Biochemist: Which surface does the binder cover on this Streptomycetaceae acetyltransferase?

The target: MITTRFARPEDAAEIVRLRRLMFAAMSGADSSGDWEHAARETARRQLSAAEPRLGAFVVDGDAPGPAHLAACAVGCVEERLPAPGHPTGLFGFVFNVCTDPRYRGRGMARATTEALLDWFAARGVTRVDLHATEDAEPLYRGLGFAEHSLALSLDVSRRAGVSPPDVPRQGAASPVRASARPAGPAD

The starting minibinder: MNFEGMSERQKANEILAALVQPFIYGFDPDTPNEEIVEEMKEKFKDNPEEVKKLIKLIFSSDYEKHWEVNKDFFGEEEIERMKEVLKRVAEEL

Here is the predicted structure of the unmutated complex.
């Protein structure tokens, strides 16, 4: 039996460590960088909220201390205008399903992912989206995910005259498709 | 199962999704692999030679990352069961 728990703000550094390991596994190279400090501050702040919009479920490793998390699954709640079939206007997105290499092959990704999906449902989220790599597509289709529409992206960082939004741009704004390992840094 | 209009990869993904679904929904860990094998044989019975070929592709190095993702999600024991199911479907179609 795998025991999951909701992350605490103090878990932010470990969540980012798992995210870095995930990026490194995908690229084949070290993914350390300045992004990590910003990511830790963002995660800590959002997990400190009374009603966090960042959802994170973790598995503790065998021993306390450095590298003490074995796995995590992370997503976010987005508020949109309500619509037919979506009276709450609350939507979820999964972007960070990571397992420390020491703990792979034990079903921890399922445990954290299912806990996160349950958390979305308890919040009144009616649809959860993700981006899946080709290798993970059958897995997520087996979970019941289906194509809703084509996913299209545009890099807007160079548009002139556009005022930045007041809402912080996190990985949730352009999340990678969920898998055991994420896609690239554009997340 | 109607494969019309699908690429080879899309066809393989249909087989894999059909394989994964019973391991997520409603199957007791004690459910015999035979039940899953029979469900898949019925689903894919219209294209037996193509399905056998696609299962060989699924076991190739091109699908190594798929198996890594599923092992991380389900655990090693369940991946062994999934591979056994596929081998039997290919043998019995």
């Amino acid at each position: 039996m795998i025991t999951t728990r909701f992350a605490r703000p103090e878990d932010a550094a470990e969540i980012v460590r798992l995210r870095r390991l995930m990026f490194a596994a995908m690229s084949g190279a070290d993914s350390s960088g300045d992004w990590e400090h910003a990511a830790r501050e963002t995660a800590r702040r959002q997990l400190s909220a009374a009603e966090p919009r960042l959802g994170a479920f973790v598995v503790d490793g065998d021993a306390p201390g450095p590298a003490h998390l074995a796995a995590c699954a992370v997503g976010c709640v987005e508020e949109r205008l309500p619509a037919p079939g979506h009276p709450t206007g609350l939507f979820g997105f999964v972007f960070n399903v990571c397992t420390d290499p020491r703990y792979r092959g034990r079903g921890m990704a399922r445990a954290t992912t299912e806990a996160l999906l349950d958390w979305f449902a308890a919040r009144g989220v009616t649809r959860v989206d993700l981006h899946a790599t080709e290798d993970a597509e059958p897995l997520y289709r087996g979970l019941g995910f289906a194509e809703h529409s084509l996913a299209l992206s545009l890099d807007v960082s160079r548009r002139a005259g556009v005022s930045p939004p007041d809402v912080p741009r996190q990985g949730a704004a352009s999340p990678v498709r969920a898998s055991a390992r994420p896609a690239g840094p554009a997340d | 199962m109607n494969f019309e209009g699908m690429s080879e990869r899309q066809k393989a993904n249909e087989i894999l999704a059909a394989l994964v679904q019973p391991f997520i929904y409603g199957f007791d860990p004690d459910t015999p692999n035979e039940e899953i094998v029979e469900e898949m044989k019925e689903k894919f019975k219209d294209n037996p030679e193509e399905v056998k070929k696609l299962i060989k592709l699924i076991f190739s190095s091109d699908y190594e990352k798929h198996w890594e993702v599923n092992k991380d999600f389900f655990g090693e024991e369940e991946i062994e069961r999934m591979k056994e199911v596929l081998k039997r479907v290919a043998e019995e179609l």

Structural biologist: Mainly two target helices, M108 to E114 and E134 to L143, plus the loop from R104 to G107 and strand residue T99. The binder meets them chiefly with its first and fourth helices. All structures and outcomes here are computed, not measured.

Biochemist: The first trial changes the binder's V to T at position 20 and F to E at position 23. Is that a predicted gain, loss or neutral?

Structural biologist: A loss. In the first helix, V20 rests against target L139 and G142, but the more polar threonine keeps only G142. Binder position 23 loses its backbone hydrogen bond to target R110. The start remains the incumbent, our best design so far.

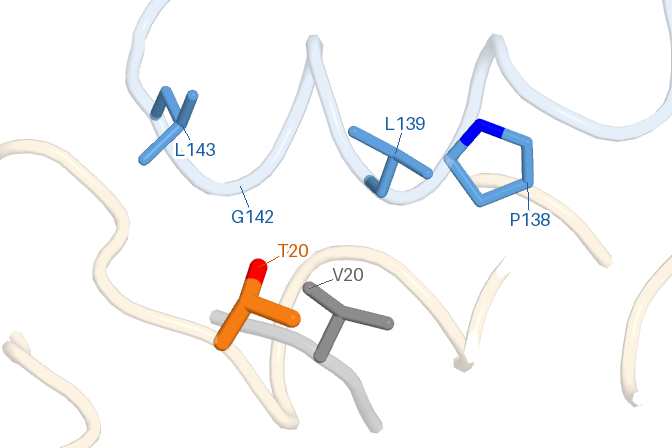
V to T at position 20 near target L139 and G142, with the old side chain gray, the new one orange and target residues blue. The close-ups each come from a single predicted structure, whose polar contacts are dashed; some don't hold up in repeat predictions, and the text doesn't count them.

Biochemist: Are D to P at position 72 and F to L at position 74 a predicted upgrade or downgrade?

Structural biologist: A large downgrade, so both are dropped. Originally, binder D72 hydrogen-bonds to target T99 and F74 touches target L139. The variant cannot be placed reliably, though proline plausibly disturbs the fourth helix.

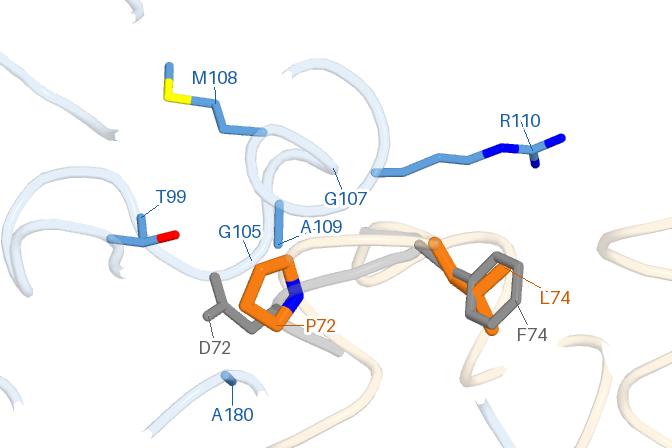
D to P at position 72 and F to L at position 74, overlaid on the earlier pose near target T99 and R110.

Biochemist: True or false: K to D at position 71 with D to S at position 72 strengthens predicted binding.

Structural biologist: False; it is essentially unchanged, and the incumbent stays. Binder K71 only grazes the target loop, whereas D71 touches R104 and hydrogen-bonds to G105. S72 trades target T99 for backbone bonds with M108 and A109, which may compensate.

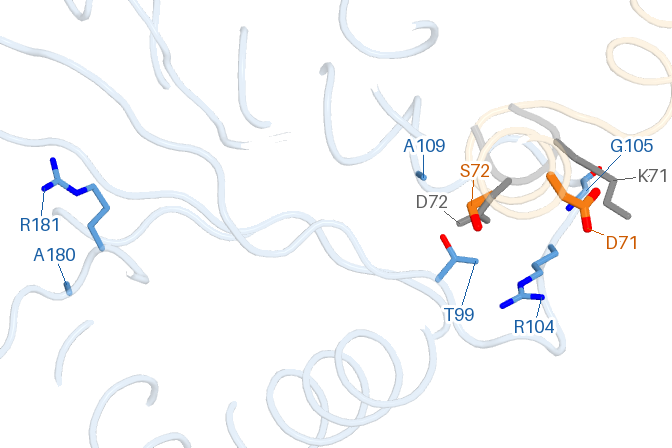
K to D at position 71 and D to S at position 72, near target T99, R104, G105 and A109.

Biochemist: What do P to A at position 22 and K to E at position 43 do to the modelled interaction?

Structural biologist: They tighten it greatly, making a new incumbent. Neither position steadily contacts the target, before or after. Binder H66 gains contacts with target E134 and D135, while F23 and I24 lose backbone bonds to target R110. Removing proline may relax the first helix, but the second helix's charge reversal could also matter.

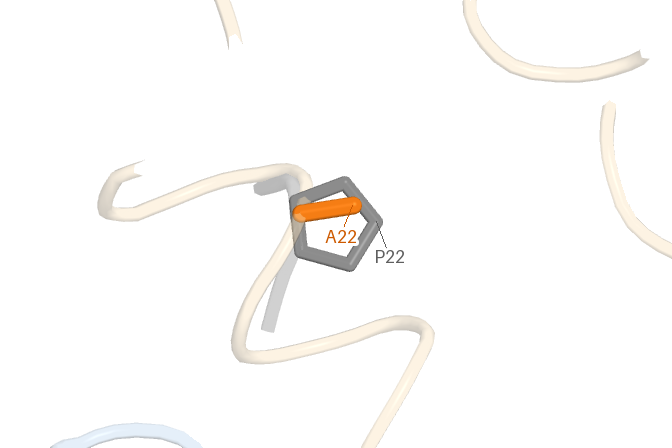
P to A at position 22, with no target residue close enough to draw.

Biochemist: Is predicted binding impaired by E to I at position 14 with F to L at position 73?

Structural biologist: Yes, severely, and neither is kept. Binder E14 forms a salt bridge with target R141, and F73 nestles among target A109, R110, T113, L139 and L143. The variant's placement is uncertain, but leucine may underfill that largely hydrophobic hollow.

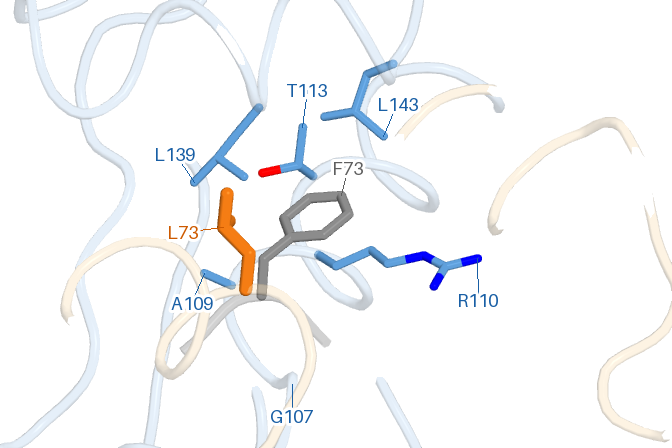
F to L at position 73, among target A109, R110, T113, L139 and L143.

Biochemist: How would you label Q to Y at position 21 with N to L at position 70: gain, loss or neutral?

Structural biologist: A predicted gain, and the new incumbent. Binder Y21 lies against target G142, as the glutamine did. L70 settles onto target L139, which asparagine only brushed. Better hydrophobic burial may explain the gain, which comes despite binder E14 losing its salt bridge.

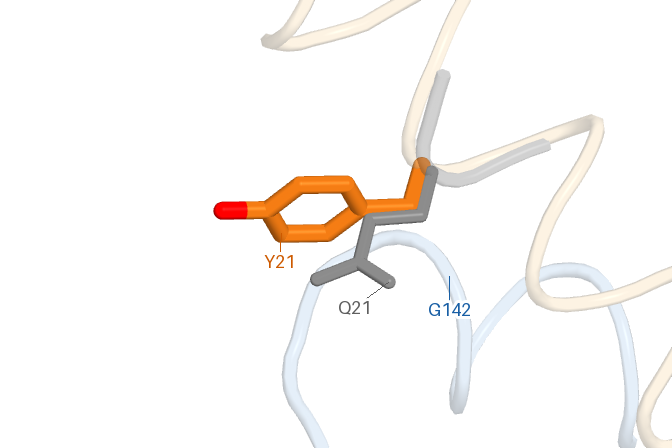
Q to Y at position 21, beside target G142.

Biochemist: Upgrade or downgrade: G to K at position 26 with K to I at position 71?

Structural biologist: Neither; a predicted sideways move, not carried forward. Binder position 26 has no lasting target contact either way, and I71, like the lysine, merely skims the target loop.

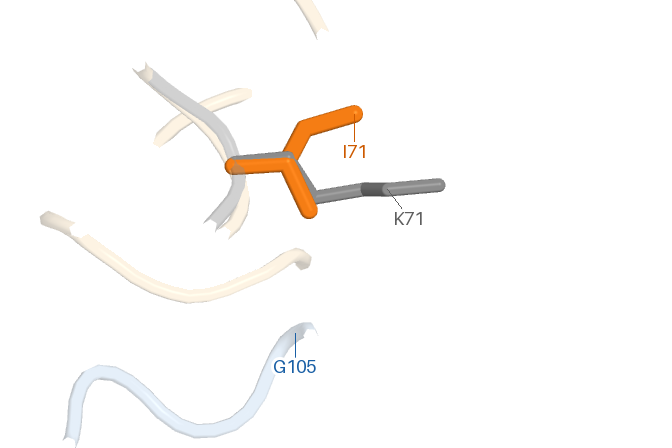
K to I at position 71, near target G105.

Biochemist: True or false: V to L at position 20 with D to M at position 72 improves computed binding.

Structural biologist: False; it weakens, so the incumbent holds. Binder L20 shifts from target L139 and G142 to P138, perhaps being too long. M72 touches target T99 and R104, but hydrogen-bonds to T99 through its backbone, having no carboxylate.

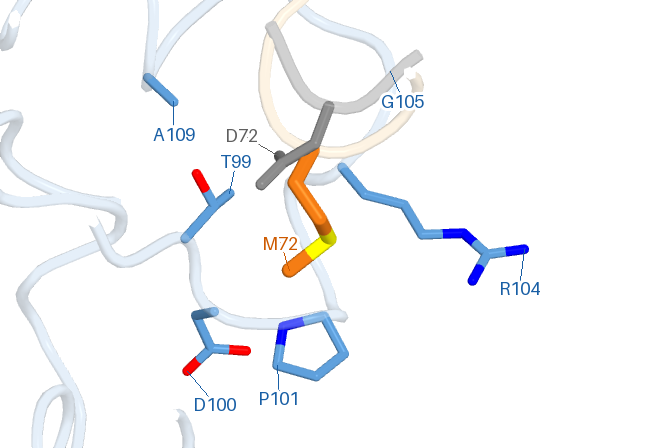
D to M at position 72, near target T99 and R104.

Biochemist: What do I to V at position 24 and E to A at position 76 do?

Structural biologist: Nothing notable; the predicted interaction holds, as does the incumbent. Binder V24 still reaches target L143. Position 76, in the fifth helix, bonds to target G105 backbone to backbone, which alanine can also do.

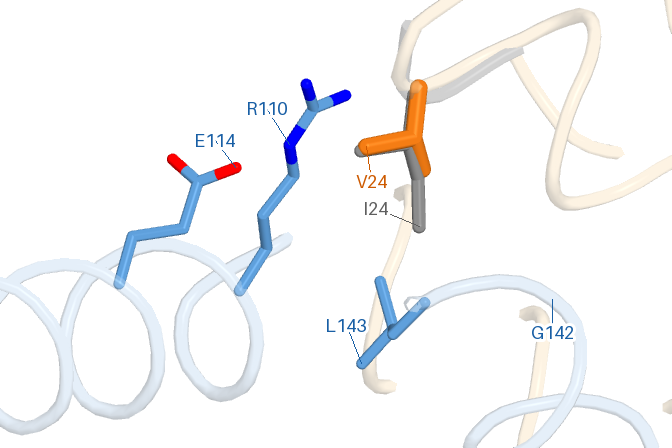
I to V at position 24, near target G142 and L143.

Biochemist: Does L to V at position 19 with K to I at position 71 impair binding?

Structural biologist: No, predicted binding is preserved, and the incumbent stays. Binder position 19 makes no sustained target contact with either residue, and I71 again only grazes target G105.

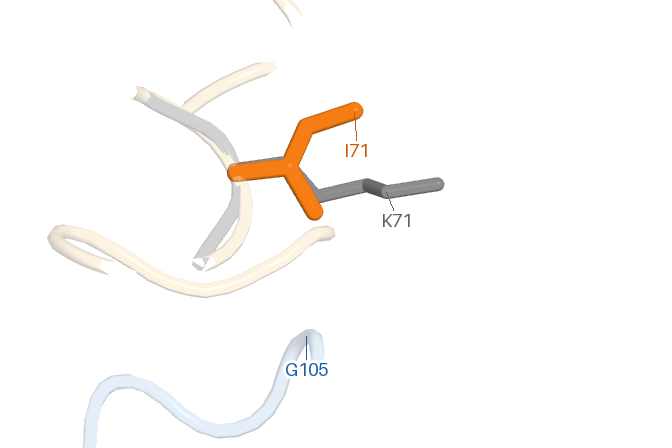
K to I at position 71, beside target G105.

Biochemist: Gain, loss or neutral for A to L at position 17 with D to E at position 72?

Structural biologist: A large predicted loss, so neither stays. Binder A17 fits against target P138 and R141, while the bulkier leucine keeps only R141. E72 retains the charge but leaves target T99 for R104, suggesting that length matters.

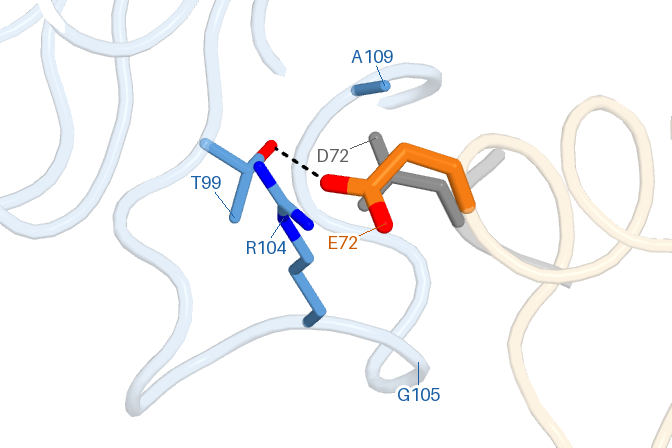
D to E at position 72, near target T99 and R104.

Biochemist: Is H to N at position 66 with E to F at position 76 an upgrade or a downgrade?

Structural biologist: Neither, in the prediction, so the incumbent stands. Binder N66 gives up histidine's contacts with target E134 and P138 but hydrogen-bonds to the D135 backbone. F76 keeps the backbone bond to target G105.

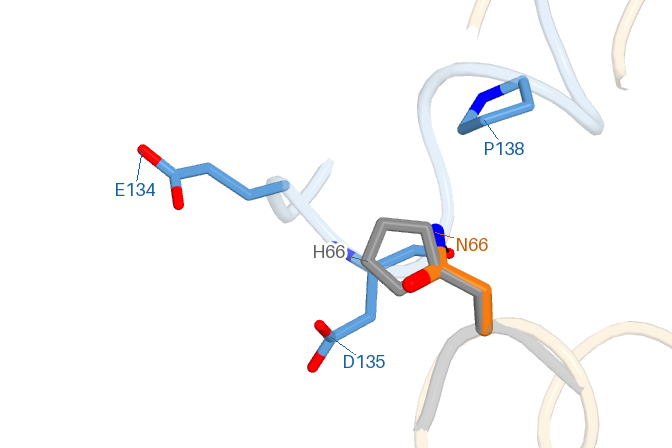
H to N at position 66, near target E134, D135 and P138.

Biochemist: True or false: V to Y at position 20 with F to Y at position 73 strengthens modelled binding.

Structural biologist: False; it gets weaker, and both are discarded. Binder Y20 keeps target L139 but exchanges G142 for P138. Y73 stays in the hollow yet loses target L143. Either the bulk at 20 or the hydroxyl at 73 may fit poorly.

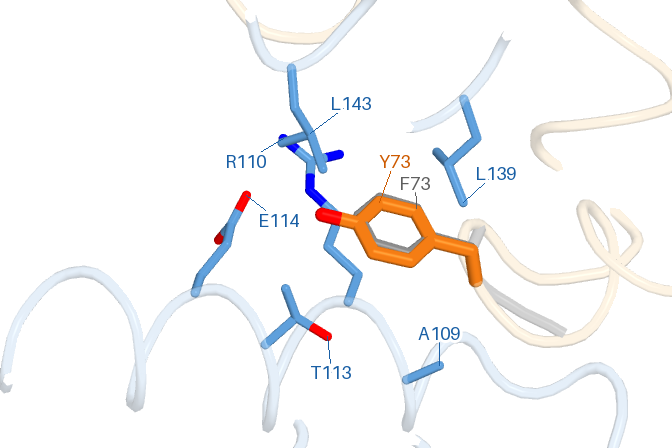
F to Y at position 73, among target A109, R110, T113, L139 and L143.

Biochemist: What happens with K to F at position 65 and D to P at position 72?

Structural biologist: The predicted interaction loosens greatly, so the incumbent remains. Binder F65 moves to target P138 from D135, whose charge suits lysine. P72 forms a backbone bond with target A109 but loses T99, and may distort its helix.

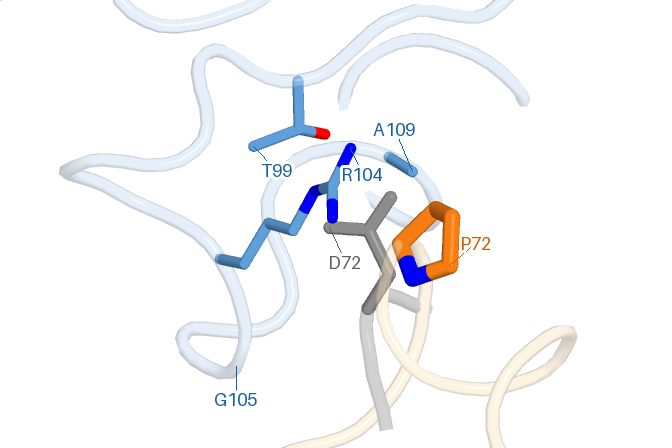
D to P at position 72, near target T99 and A109.

Biochemist: Is binding impaired by D to N at position 72 with F to T at position 74?

Structural biologist: Yes, it is predicted to be, and neither is kept. Binder N72 resembles aspartate without the charge, yet abandons target T99 for R104. Position 74, already peripheral in the incumbent, loses its faint contact with target L139.

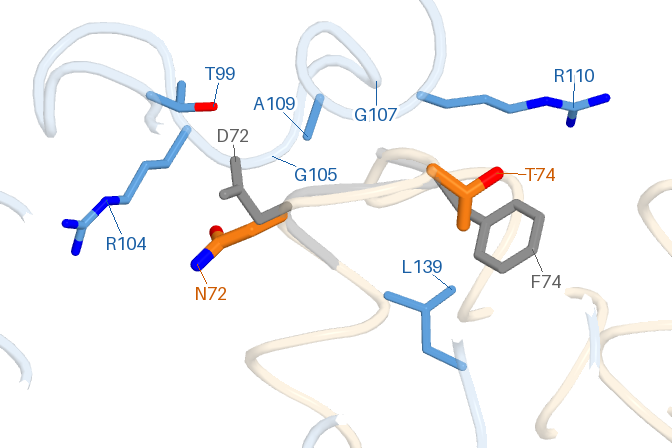
D to N at position 72 and F to T at position 74, near target T99, R104 and L139.

Biochemist: How do you label K to R at position 65 with L to D at position 70?

Structural biologist: A predicted loss, leaving the incumbent in place. Binder R65 touches target D135 just as lysine does. D70 scarcely reaches target L139, so replacing a hydrophobic partner with a charge is the likelier cause.

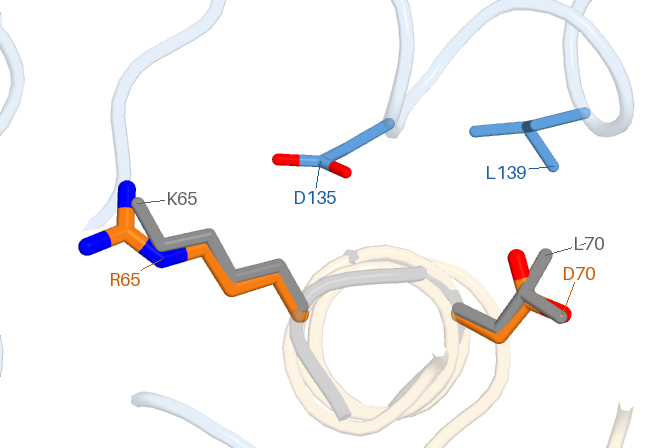
K to R at position 65 and L to D at position 70, near target D135 and L139.

Biochemist: Which design comes out best?

Structural biologist: The one with P to A at position 22, K to E at position 43, Q to Y at position 21 and N to L at position 70. It has a confidently modelled interface and far better predicted binding than the start.

Its sequence: MNFEGMSERQKANEILAALVYAFIYGFDPDTPNEEIVEEMKEEFKDNPEEVKKLIKLIFSSDYEKHWEVLKDFFGEEEIERMKEVLKRVAEEL

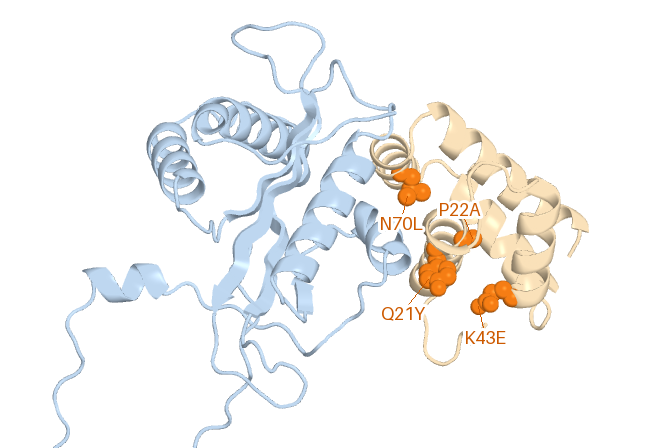
The final complex, with the target pale blue, the binder pale orange and side chains differing from the start as orange spheres.

Biochemist: So what does this target want from a binder?

Structural biologist: Mutations came in pairs, so individual preferences are inferences. The predictions favor a hydrophobic core: binder F73 in the hollow between the target helices, L70 on target L139, compact A17 and V20 along target P138 to G142, and Y21 over G142. Binder I24 and Y25 cover target L143.

At the edges, they favor binder D72 bonding to target T99, and polar R9, N13, K65 and H66 facing target E134 and D135. Away from the target, they favor A22 with E43. Binder positions 71 and 76 appear tolerant.

They disfavor proline or longer side chains at 72, added bulk at 17 or 20, replacing F73, and negative charge at 70. Serine is the only replacement tolerated at 72, and was tried only alongside D71.